# A nanobody on a putative NUDIX hydrolase, swap by swap

The target is a putative NUDIX hydrolase, possibly one domain of the full protein. NUDIX enzymes typically cleave nucleoside diphosphates linked to another group. The binder is a 121-residue nanobody. Both are numbered sequentially along the chains shown.

Target sequence: MSVKNFVRVIIQNEKGELLVIFEKKWNCWVFPGGKIEPNEAPLEAAKREAFEETNLVIEDLEIVAEKVFSGKNQSCIGYLVKVNRYSGEVKNKELEKIADIKFKQIDYEFAVNRLFYAIEF

Starting nanobody: QVQLVESGGGLVQAGGSLRLSCAASGFTFRRAVMYWYRQAPGKEREWVAAINLRTGITRYADSVKGRFTISRDNAKNTVYLQMNSLKPEDTAVYYCNVELRIASLYTEEYWGQGTQVTVSA

In silico complex, binder last:
Amino acid sequence: MSVKNFVRVIIQNEKGELLVIFEKKWNCWVFPGGKIEPNEAPLEAAKREAFEETNLVIEDLEIVAEKVFSGKNQSCIGYLVKVNRYSGEVKNKELEKIADIKFKQIDYEFAVNRLFYAIEF
Amino acid sequence: QVQLVESGGGLVQAGGSLRLSCAASGFTFRRAVMYWYRQAPGKEREWVAAINLRTGITRYADSVKGRFTISRDNAKNTVYLQMNSLKPEDTAVYYCNVELRIASLYTEEYWGQGTQVTVSA
């Protein structure tokens, strides 16, 4: 079974707050996002996952980082996507997986390092 | 490299107790979920208990609830399975397993070699 690549999206509101979701399984905050499906581009996956998880329609997207994550015998690529325009109201559309979704006041550099590179929060 | 070493198995009479240990190394302990599984002769491997190493949240299979307790010692990078009120049907090889989060959407599993538990009538 091949490991799928994934996207995480950065959505920032007018107050400078970052949209984060609380994962039930891992009991921590991360950026919205998901696995990239076969024949799906990273930016397509970003749009789909943002809507599926948070109800937001995102546009004007930019890949701002990509990192190879290597395990025992496999690796995958994580893409960090900056969202320059979004619309809609935030709603938790995956209640079985997501315990909370909110805009939080988090230092941008701190959030990227913890929620994408280090996966700690 | 990830290593899991189980110990504490043995022969015990029905109604007795044993404590299994799984010493872990080669990964950031608090970024993982660890499991105990068991496999009786001629049967499929089955899940027994789980613990999130960051939060301490635990889960148990119905067949062991109230009798088994999974716990951790973060200072020693060790997970325990306290098994009380043992029954002959608990006879199995017990395996320690870790689901290690390499990236927010990429995990890998690693297995120990197992420790035999035999419960005599």
């Amino acid at each position: 079974m091949s490991v799928k690549n994934f996207v995480r999206v950065i959505i920032q509101n007018e107050k400078g707050e970052l949209l984060v979701i609380f994962e039930k399984k891992w009991n921590c905050w991360v950026f919205p996002g998901g696995k990239i499906e076969p024949n799906e581009a990273p930016l397509e996956a970003a749009k789909r996952e943002a809507f599926e998880e948070t109800n937001l329609v995102i546009e004007d997207l930019e890949i701002v980082a990509e990192k190879v994550f290597s395990g025992k015998n496999q690796s995958c690529i994580g893409y960090l996507v900056k969202v320059n325009r979004y619309s809609g109201e935030v709603k938790n559309k995956e209640l079985e997986k997501i315990a909370d979704i909110k805009f939080k006041q988090i230092d941008y550099e701190f959030a990227v390092n913890r929620l994408f590179y280090a996966i700690e929060f | 490299q990830v290593q899991l070493v189980e110990s504490g198995g043995g022969l015990v009479q029905a109604g007795g107790s044993l404590r299994l240990s799984c010493a872990a190394s080669g990964f950031t302990f608090r970024r993982a979920v660890m499991y105990w599984y068991r496999q009786a002769p001629g049967k499929e491997r089955e899940w027994v208990a789980a613990i999130n190493l960051r939060t301490g949240i635990t889960r148990y299979a119905d067949s062991v609830k109230g009798r088994f307790t999974i716990s951790r010692d973060n200072a020693k990078n060790t997970v325990y399975l306290q098994m009380n009120s043992l029954k002959p049907e608990d006879t199995a090889v017990y395996y320690c397993n870790v689901e290690l989060r390499i990236a927010s959407l990429y995990t890998e599993e690693y297995w120990g070699q197992g420790t035999q538990v035999t419960v005599s009538a």

Nothing described here was made or tested in a laboratory: structures and binding effects alike are computed predictions.

In the starting model, CDR3 does most of the work. Binder residues I102, A103, L105 and Y106 lie against a largely nonpolar patch that includes target F6 and F69. Nearby, S104 hydrogen-bonds to target R8. R101 pairs with target E23 and E99 with target K25, and both also pack against target W26. CDR1 and CDR2 cover the neighboring loop: V33 rests on W26, while R54 and T55 meet N27. At the edge, R30 forms a salt bridge with target E120.

Each trial below was compared with the best design so far, called the reference.

## Trial 1: S104→E

This swap replaced a small CDR3 serine with a longer, negatively charged glutamate. In the starting design, S104 hydrogen-bonded to target R8.

The swap was predicted to diminish binding sharply, so the starting design remained the reference. The model gave no trustworthy placement for the variant, leaving no new contacts to read. Opposite charges might have suited E104 and R8, so charge alone does not account for the result; a likelier reason is that the larger side chain fits poorly where serine sat.

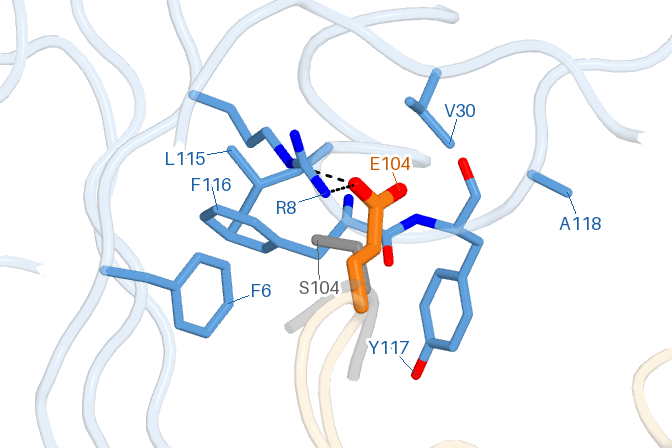
Close-up of S104→E, with the old side chain in gray, the new one in orange and target residues including F6, R8, F116 and Y117 in blue. These views use one predicted model apiece and draw its polar contacts as dashes; the description keeps to bonds found in a majority of the models.

## Trial 2: T55→V/Y106→F

Both swaps removed a hydroxyl group. In CDR2, T55 packed on target N27. In CDR3, Y106 packed on V3, F69, G71, Q74 and C76, and its side chain hydrogen-bonded to the backbone of Q74.

Together, the swaps were predicted to boost binding, and this design became the new reference. V55 kept the contact with N27. F106 lost the hydrogen bond but kept all the packing, adding S70 and S75. Phenylalanine may suit this patch because it offers an aromatic ring without a polar group to accommodate, though the pair does not show how much each swap contributed.

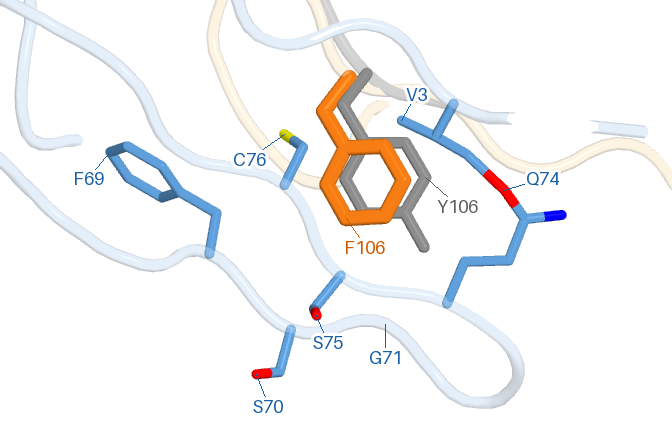
Close-up of Y106→F beside target residues V3, F69, S70, G71, Q74, S75 and C76.

## Trial 3: R54→Y/E99→L

Here two charged residues gave way to uncharged ones. R54, in CDR2, hydrogen-bonded through its side chain to the backbone of target W26 and N27. E99, in CDR3, formed a salt bridge with K25 and packed on W26.

Binding was predicted to fall steeply, and the reference did not change. With no dependable pose for the double variant, its contacts are unknown. One plausible reason is that leucine cannot replace the charge pairing with K25, but the trial does not separate that loss from the change at 54.

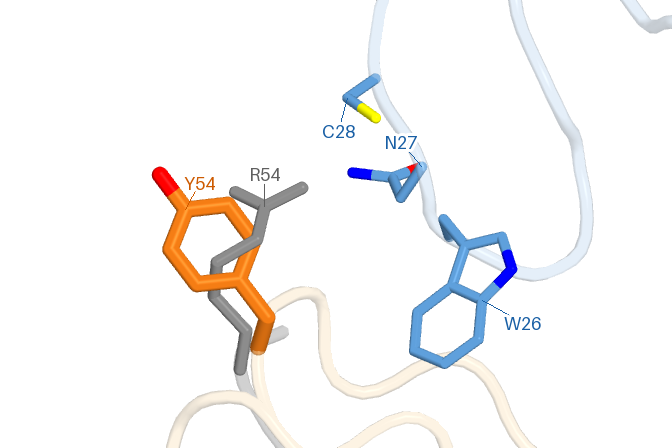
Close-up of R54→Y, with the variant laid onto the earlier design's pose, near target residues W26, N27 and C28.

## Trial 4: Y35→W/F106→Y

One swap enlarged an aromatic residue in CDR1; the other put the tyrosine hydroxyl back at 106. Y35 came only marginally within reach of target K25. F106 packed on V3, F69, S70, G71, Q74, S75 and C76.

The pair was predicted to diminish binding, so F106 and Y35 stayed in the reference. W35 was no more engaged than Y35. Y106 hydrogen-bonded to the backbone of G71 and Q74 but no longer packed on V3, S70 or S75. Elsewhere, S104 gained contacts with F116 and Y117, while I102 lost its packing on G71 and E108 its hydrogen bond to the backbone of N73. The new hydrogen bonds may not have repaid the lost packing, although W35 could also have contributed.

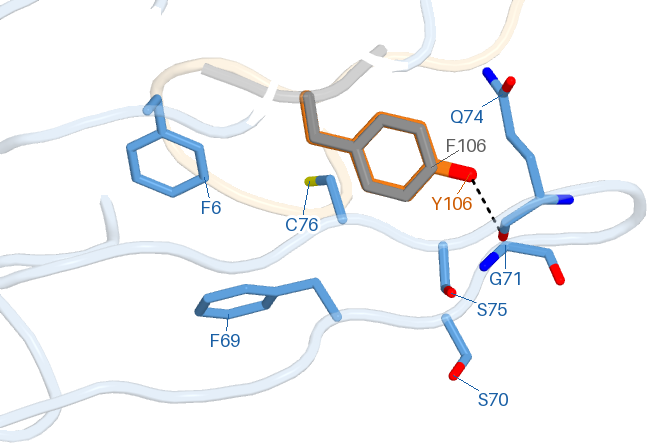
Close-up of F106→Y beside target residues F6, F69, S70, G71, Q74, S75 and C76.

## Trial 5: R101→Q/S104→L

These neighboring CDR3 swaps removed a positive charge and a small polar group. R101 paired with target E23 and packed on W26, despite sitting near the like-charged R8. S104 touched F6 and hydrogen-bonded to R8.

A large loss of binding was predicted, and the reference was retained. The model did not settle on a reliable arrangement. Glutamine cannot form a salt bridge with E23, and leucine cannot hydrogen-bond to R8 through its side chain; either loss, or both, may lie behind the result.

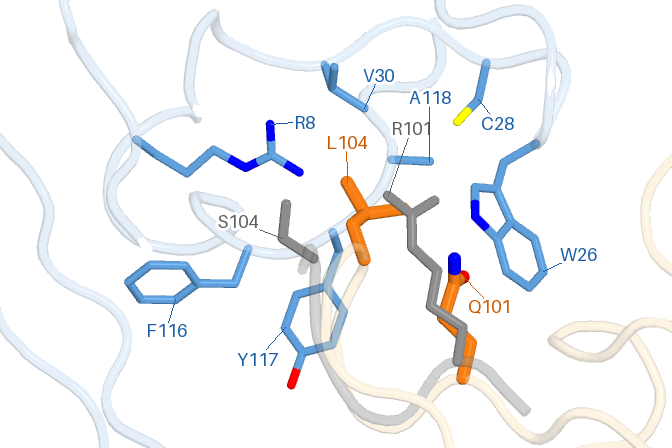
Close-up of S104→L and R101→Q near target residues including R8, W26, F116 and Y117.

## Trial 6: L105→F

This single CDR3 swap exchanged a branched nonpolar side chain for an aromatic one. L105 packed on target F6, R8 and G34.

Binding was predicted to stay about the same, so L105 remained in the reference. F105 kept the earlier contacts and added G33 and K35, while S104 gained a hydrogen bond to the backbone of F116. Against that, I102 lost its packing on G71 and E108 its hydrogen bond to the backbone of N73. These gains and losses may roughly have cancelled.

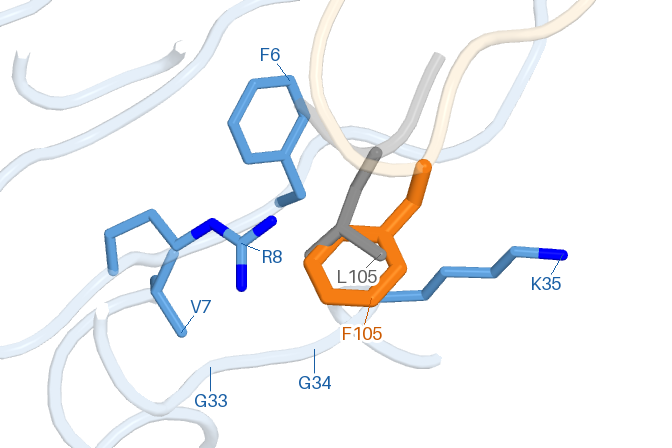
Close-up of L105→F beside target residues F6, V7, R8, G33, G34 and K35.

## Trial 7: R101→A/F106→S

Two well-engaged CDR3 side chains were cut down at once. R101 formed the salt bridge with target E23 and packed on W26; F106 covered the patch running from V3 through F69 to C76.

The prediction was a severe drop in binding, and neither swap was carried forward. No credible pose emerged. Alanine has no charge to offer E23, and serine is too small to replace the packing of phenylalanine, but the two effects cannot be told apart here.

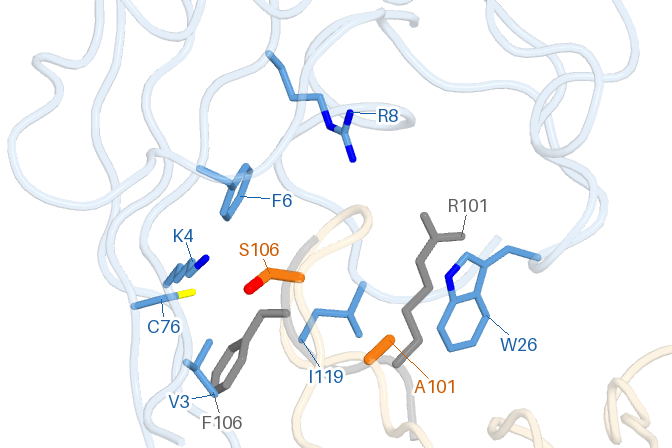
Close-up of F106→S and R101→A near target residues including V3, F6, R8, W26 and C76.

## Trial 8: A32→F/V33→T

Both swaps fell in CDR1, facing target W26. A32 made only slight contact with it, whereas V33 packed on it directly. The first swap added a large ring; the second kept a similar size but introduced a hydroxyl.

Together they were predicted to weaken binding greatly, leaving the reference untouched. The variant's placement was too uncertain to interpret. F32 may have been too bulky, or T33 too polar against tryptophan; the trial cannot say which mattered.

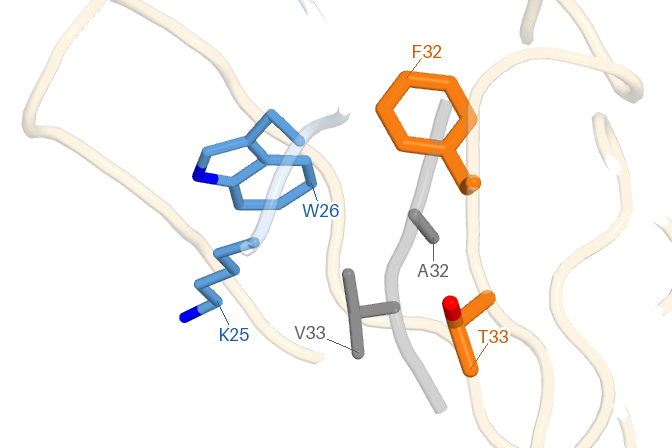
Close-up of V33→T and A32→F beside target residues K25 and W26.

## Trial 9: R31→D/E108→I

This pair reversed a charge in CDR1 and removed one in CDR3. R31 packed on target E120. E108 packed on G71 and K72, with side-chain hydrogen bonds to the backbone of K72 and N73.

Binding was predicted to diminish, so the reference kept R31 and E108. D31 placed a negative charge near the negative E120. I108 still packed on G71 and K72 but lost the hydrogen bonds. Binder E109 and Y110 picked up contacts with K72, while I102 and F106 lost theirs with G71. Like charges at E120 and the missing hydrogen bonds are both reasonable suspects.

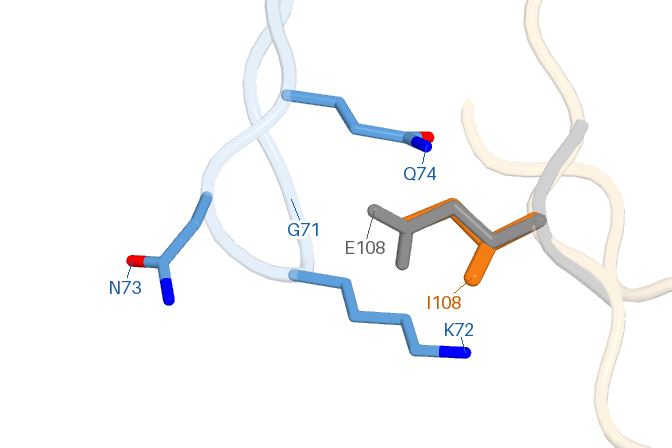
Close-up of E108→I beside target residues G71, K72, N73 and Q74.

## Trial 10: S104→N/Y110→F

The first swap lengthened the side chain at 104 while keeping it polar; the second removed a hydroxyl near the end of CDR3. S104 packed on target F6 and hydrogen-bonded to R8. Y110 only grazed K72 and N73.

The pair was predicted to cut binding heavily, and the reference stood. Its pose could not be trusted. Asparagine can also hydrogen-bond, so its greater size is a possible reason, but Y110→F was not tested separately.

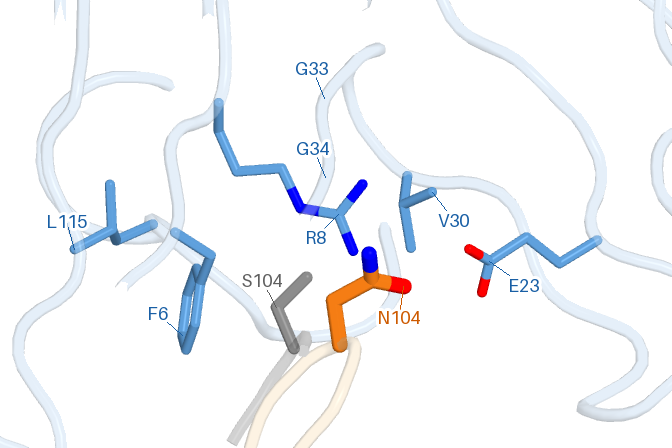
Close-up of S104→N near target residues including F6, R8, E23, G33 and G34.

## Trial 11: R54→F

This trial changed R54 alone, replacing a long, charged side chain with an aromatic one. R54 hydrogen-bonded to the backbone of target W26 and N27.

The swap was predicted to diminish binding, and R54 was kept. F54 made no lasting contact with the target, and I102 lost its packing on G71. Phenylalanine has no side-chain group to replace arginine's hydrogen bonds, which probably explains at least part of the loss.

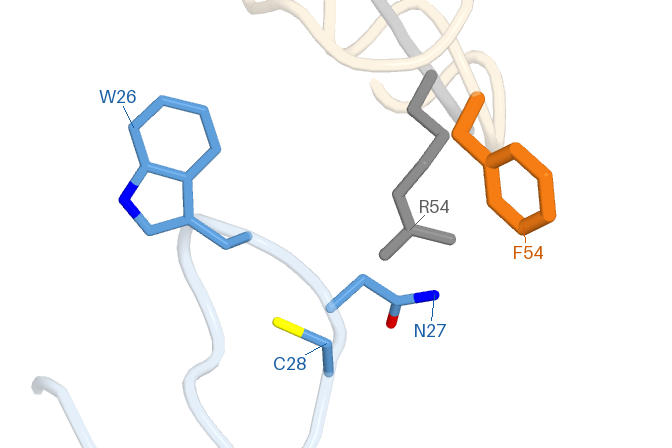
Close-up of R54→F near target residues W26, N27 and C28.

## Trial 12: F106→N

Here a polar side chain took the place of the aromatic ring at 106, with no other change. F106 packed on target V3, F69, S70, G71, Q74, S75 and C76.

Predicted binding dropped markedly, so F106 stayed. The model offered no firm pose for N106. Asparagine is smaller and polar, and so probably a poor substitute for a ring with such broad packing.

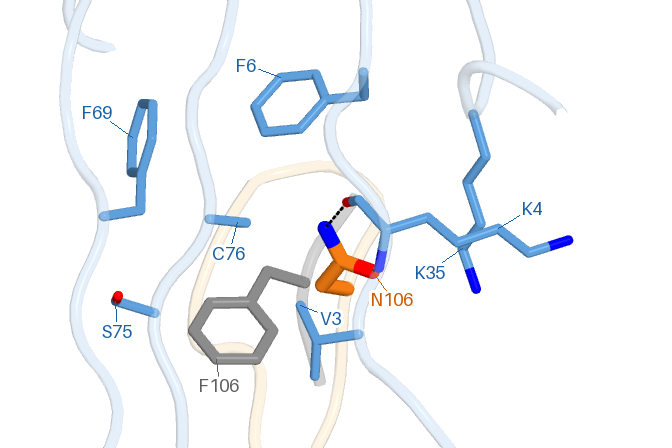
Close-up of F106→N near target residues including V3, F6, F69, S75 and C76.

## Trial 13: N52→V/L105→F

L105→F returned, now joined by a CDR2 swap from a polar to a nonpolar side chain. N52 hydrogen-bonded to the backbone of target K25 and W26. L105 packed on F6, R8 and G34.

This combination was predicted to boost binding and became the new reference. V52 only skimmed K25 and W26, while F105 again added G33 and K35. R31 now packed on Y117, R54 on E120, and S104 hydrogen-bonded to the backbone of F116; I102 and E108 each lost a contact. Since L105→F alone had made little difference, N52→V or the combination seems to matter, but the contacts do not clearly explain why losing N52's hydrogen bonds should help.

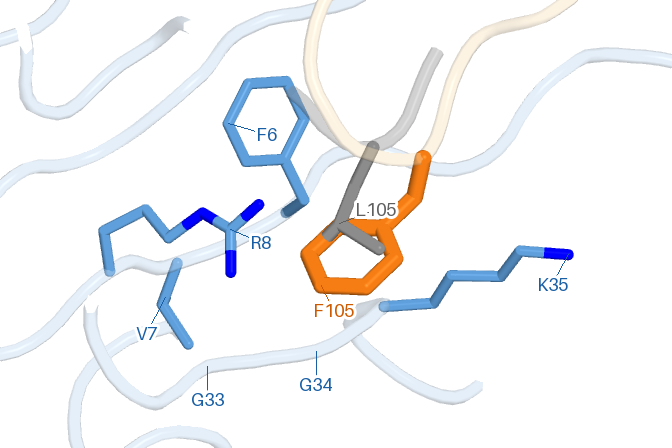
Close-up of L105→F beside target residues F6, V7, R8, G33, G34 and K35.

## Trial 14: F105→L/F106→I

Both neighboring rings were replaced by branched nonpolar side chains. F105 packed on target F6, R8, G33, G34 and K35; F106 covered V3, F69, S70, G71, Q74, S75 and C76.

Binding was predicted to suffer badly, and both phenylalanines stayed in the reference. L105 kept F6, R8 and G34. I106 touched only F6, K35 and C76. The S104 backbone gained a hydrogen bond to R8, but R54 lost E120 and E99 lost W26. The much-reduced packing at 106 is the likeliest reason, though the swaps came together.

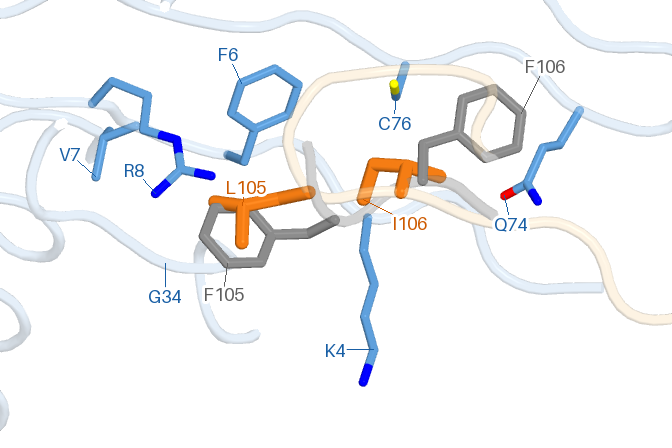
Close-up of F106→I and F105→L near target residues including F6, R8, G34, Q74 and C76.

## Trial 15: V33→I

This CDR1 swap added a single carbon to a nonpolar side chain. V33 packed on target W26.

It was predicted to boost binding strongly, and the design became the new reference. I33 kept W26 and added K25. R59, in CDR2, gained side-chain hydrogen bonds to the backbone of K24 and K25, while T107 lost its packing on W26. The slightly larger nonpolar surface probably suits tryptophan, though so large a predicted gain may also reflect the shift at R59.

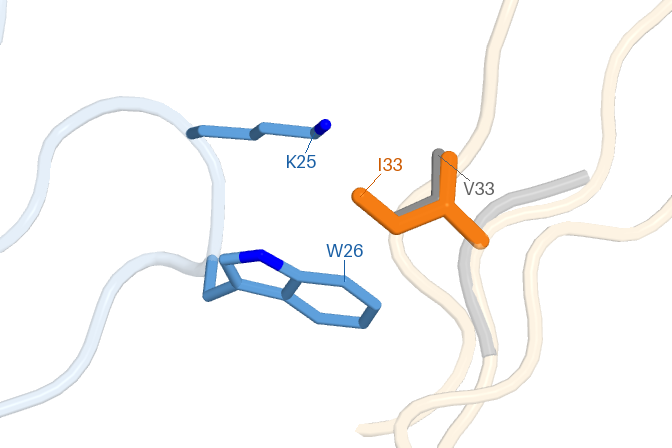
Close-up of V33→I beside target residues K25 and W26.

## The final design

The design from trial 15 was the overall best. It differs from the start by V33→I, N52→V, T55→V, L105→F and Y106→F, and is predicted to bind far more strongly, with a confidently modelled interface.

Final nanobody: QVQLVESGGGLVQAGGSLRLSCAASGFTFRRAIMYWYRQAPGKEREWVAAIVLRVGITRYADSVKGRFTISRDNAKNTVYLQMNSLKPEDTAVYYCNVELRIASFFTEEYWGQGTQVTVSA

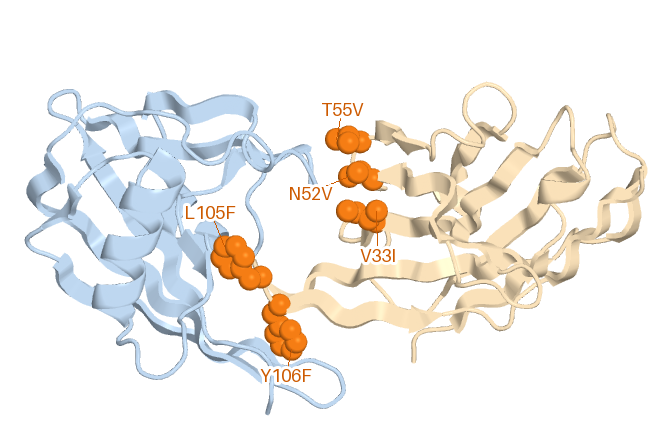
The whole final complex, with the target in pale blue, the binder in pale orange and the side chains that differ from the start as orange spheres.

## What this target wants from a binder

The predictions favor a broad aromatic side chain at binder position 106, over the target patch from V3 through F69 to C76. Phenylalanine did best there. Asparagine alone was much worse, and serine, isoleucine and tyrosine all appeared in losing pairs. At 105, phenylalanine and leucine looked nearly equal when compared directly, so the advantage of the ring depends on its surroundings.

Position 104, between target F6 and R8, favors small, polar serine. Glutamate failed alone, and leucine and asparagine failed in pairs; all three are larger.

Around the W26 loop, the predictions favor isoleucine at 33 and arginine at 54, whose side chain reaches the loop's backbone. Keeping E99 opposite K25 and R101 opposite E23 also seems wise, although neither was tested alone. Valine at 52 and 55 came through only in winning pairs, so its own value is uncertain.

At the edges, R31 near E120 and E108 near K72 look worth keeping, again on the evidence of one paired trial. Overall, the predictions warn against bulk at 104, polar or small side chains at 106, and the loss of charges that already have partners.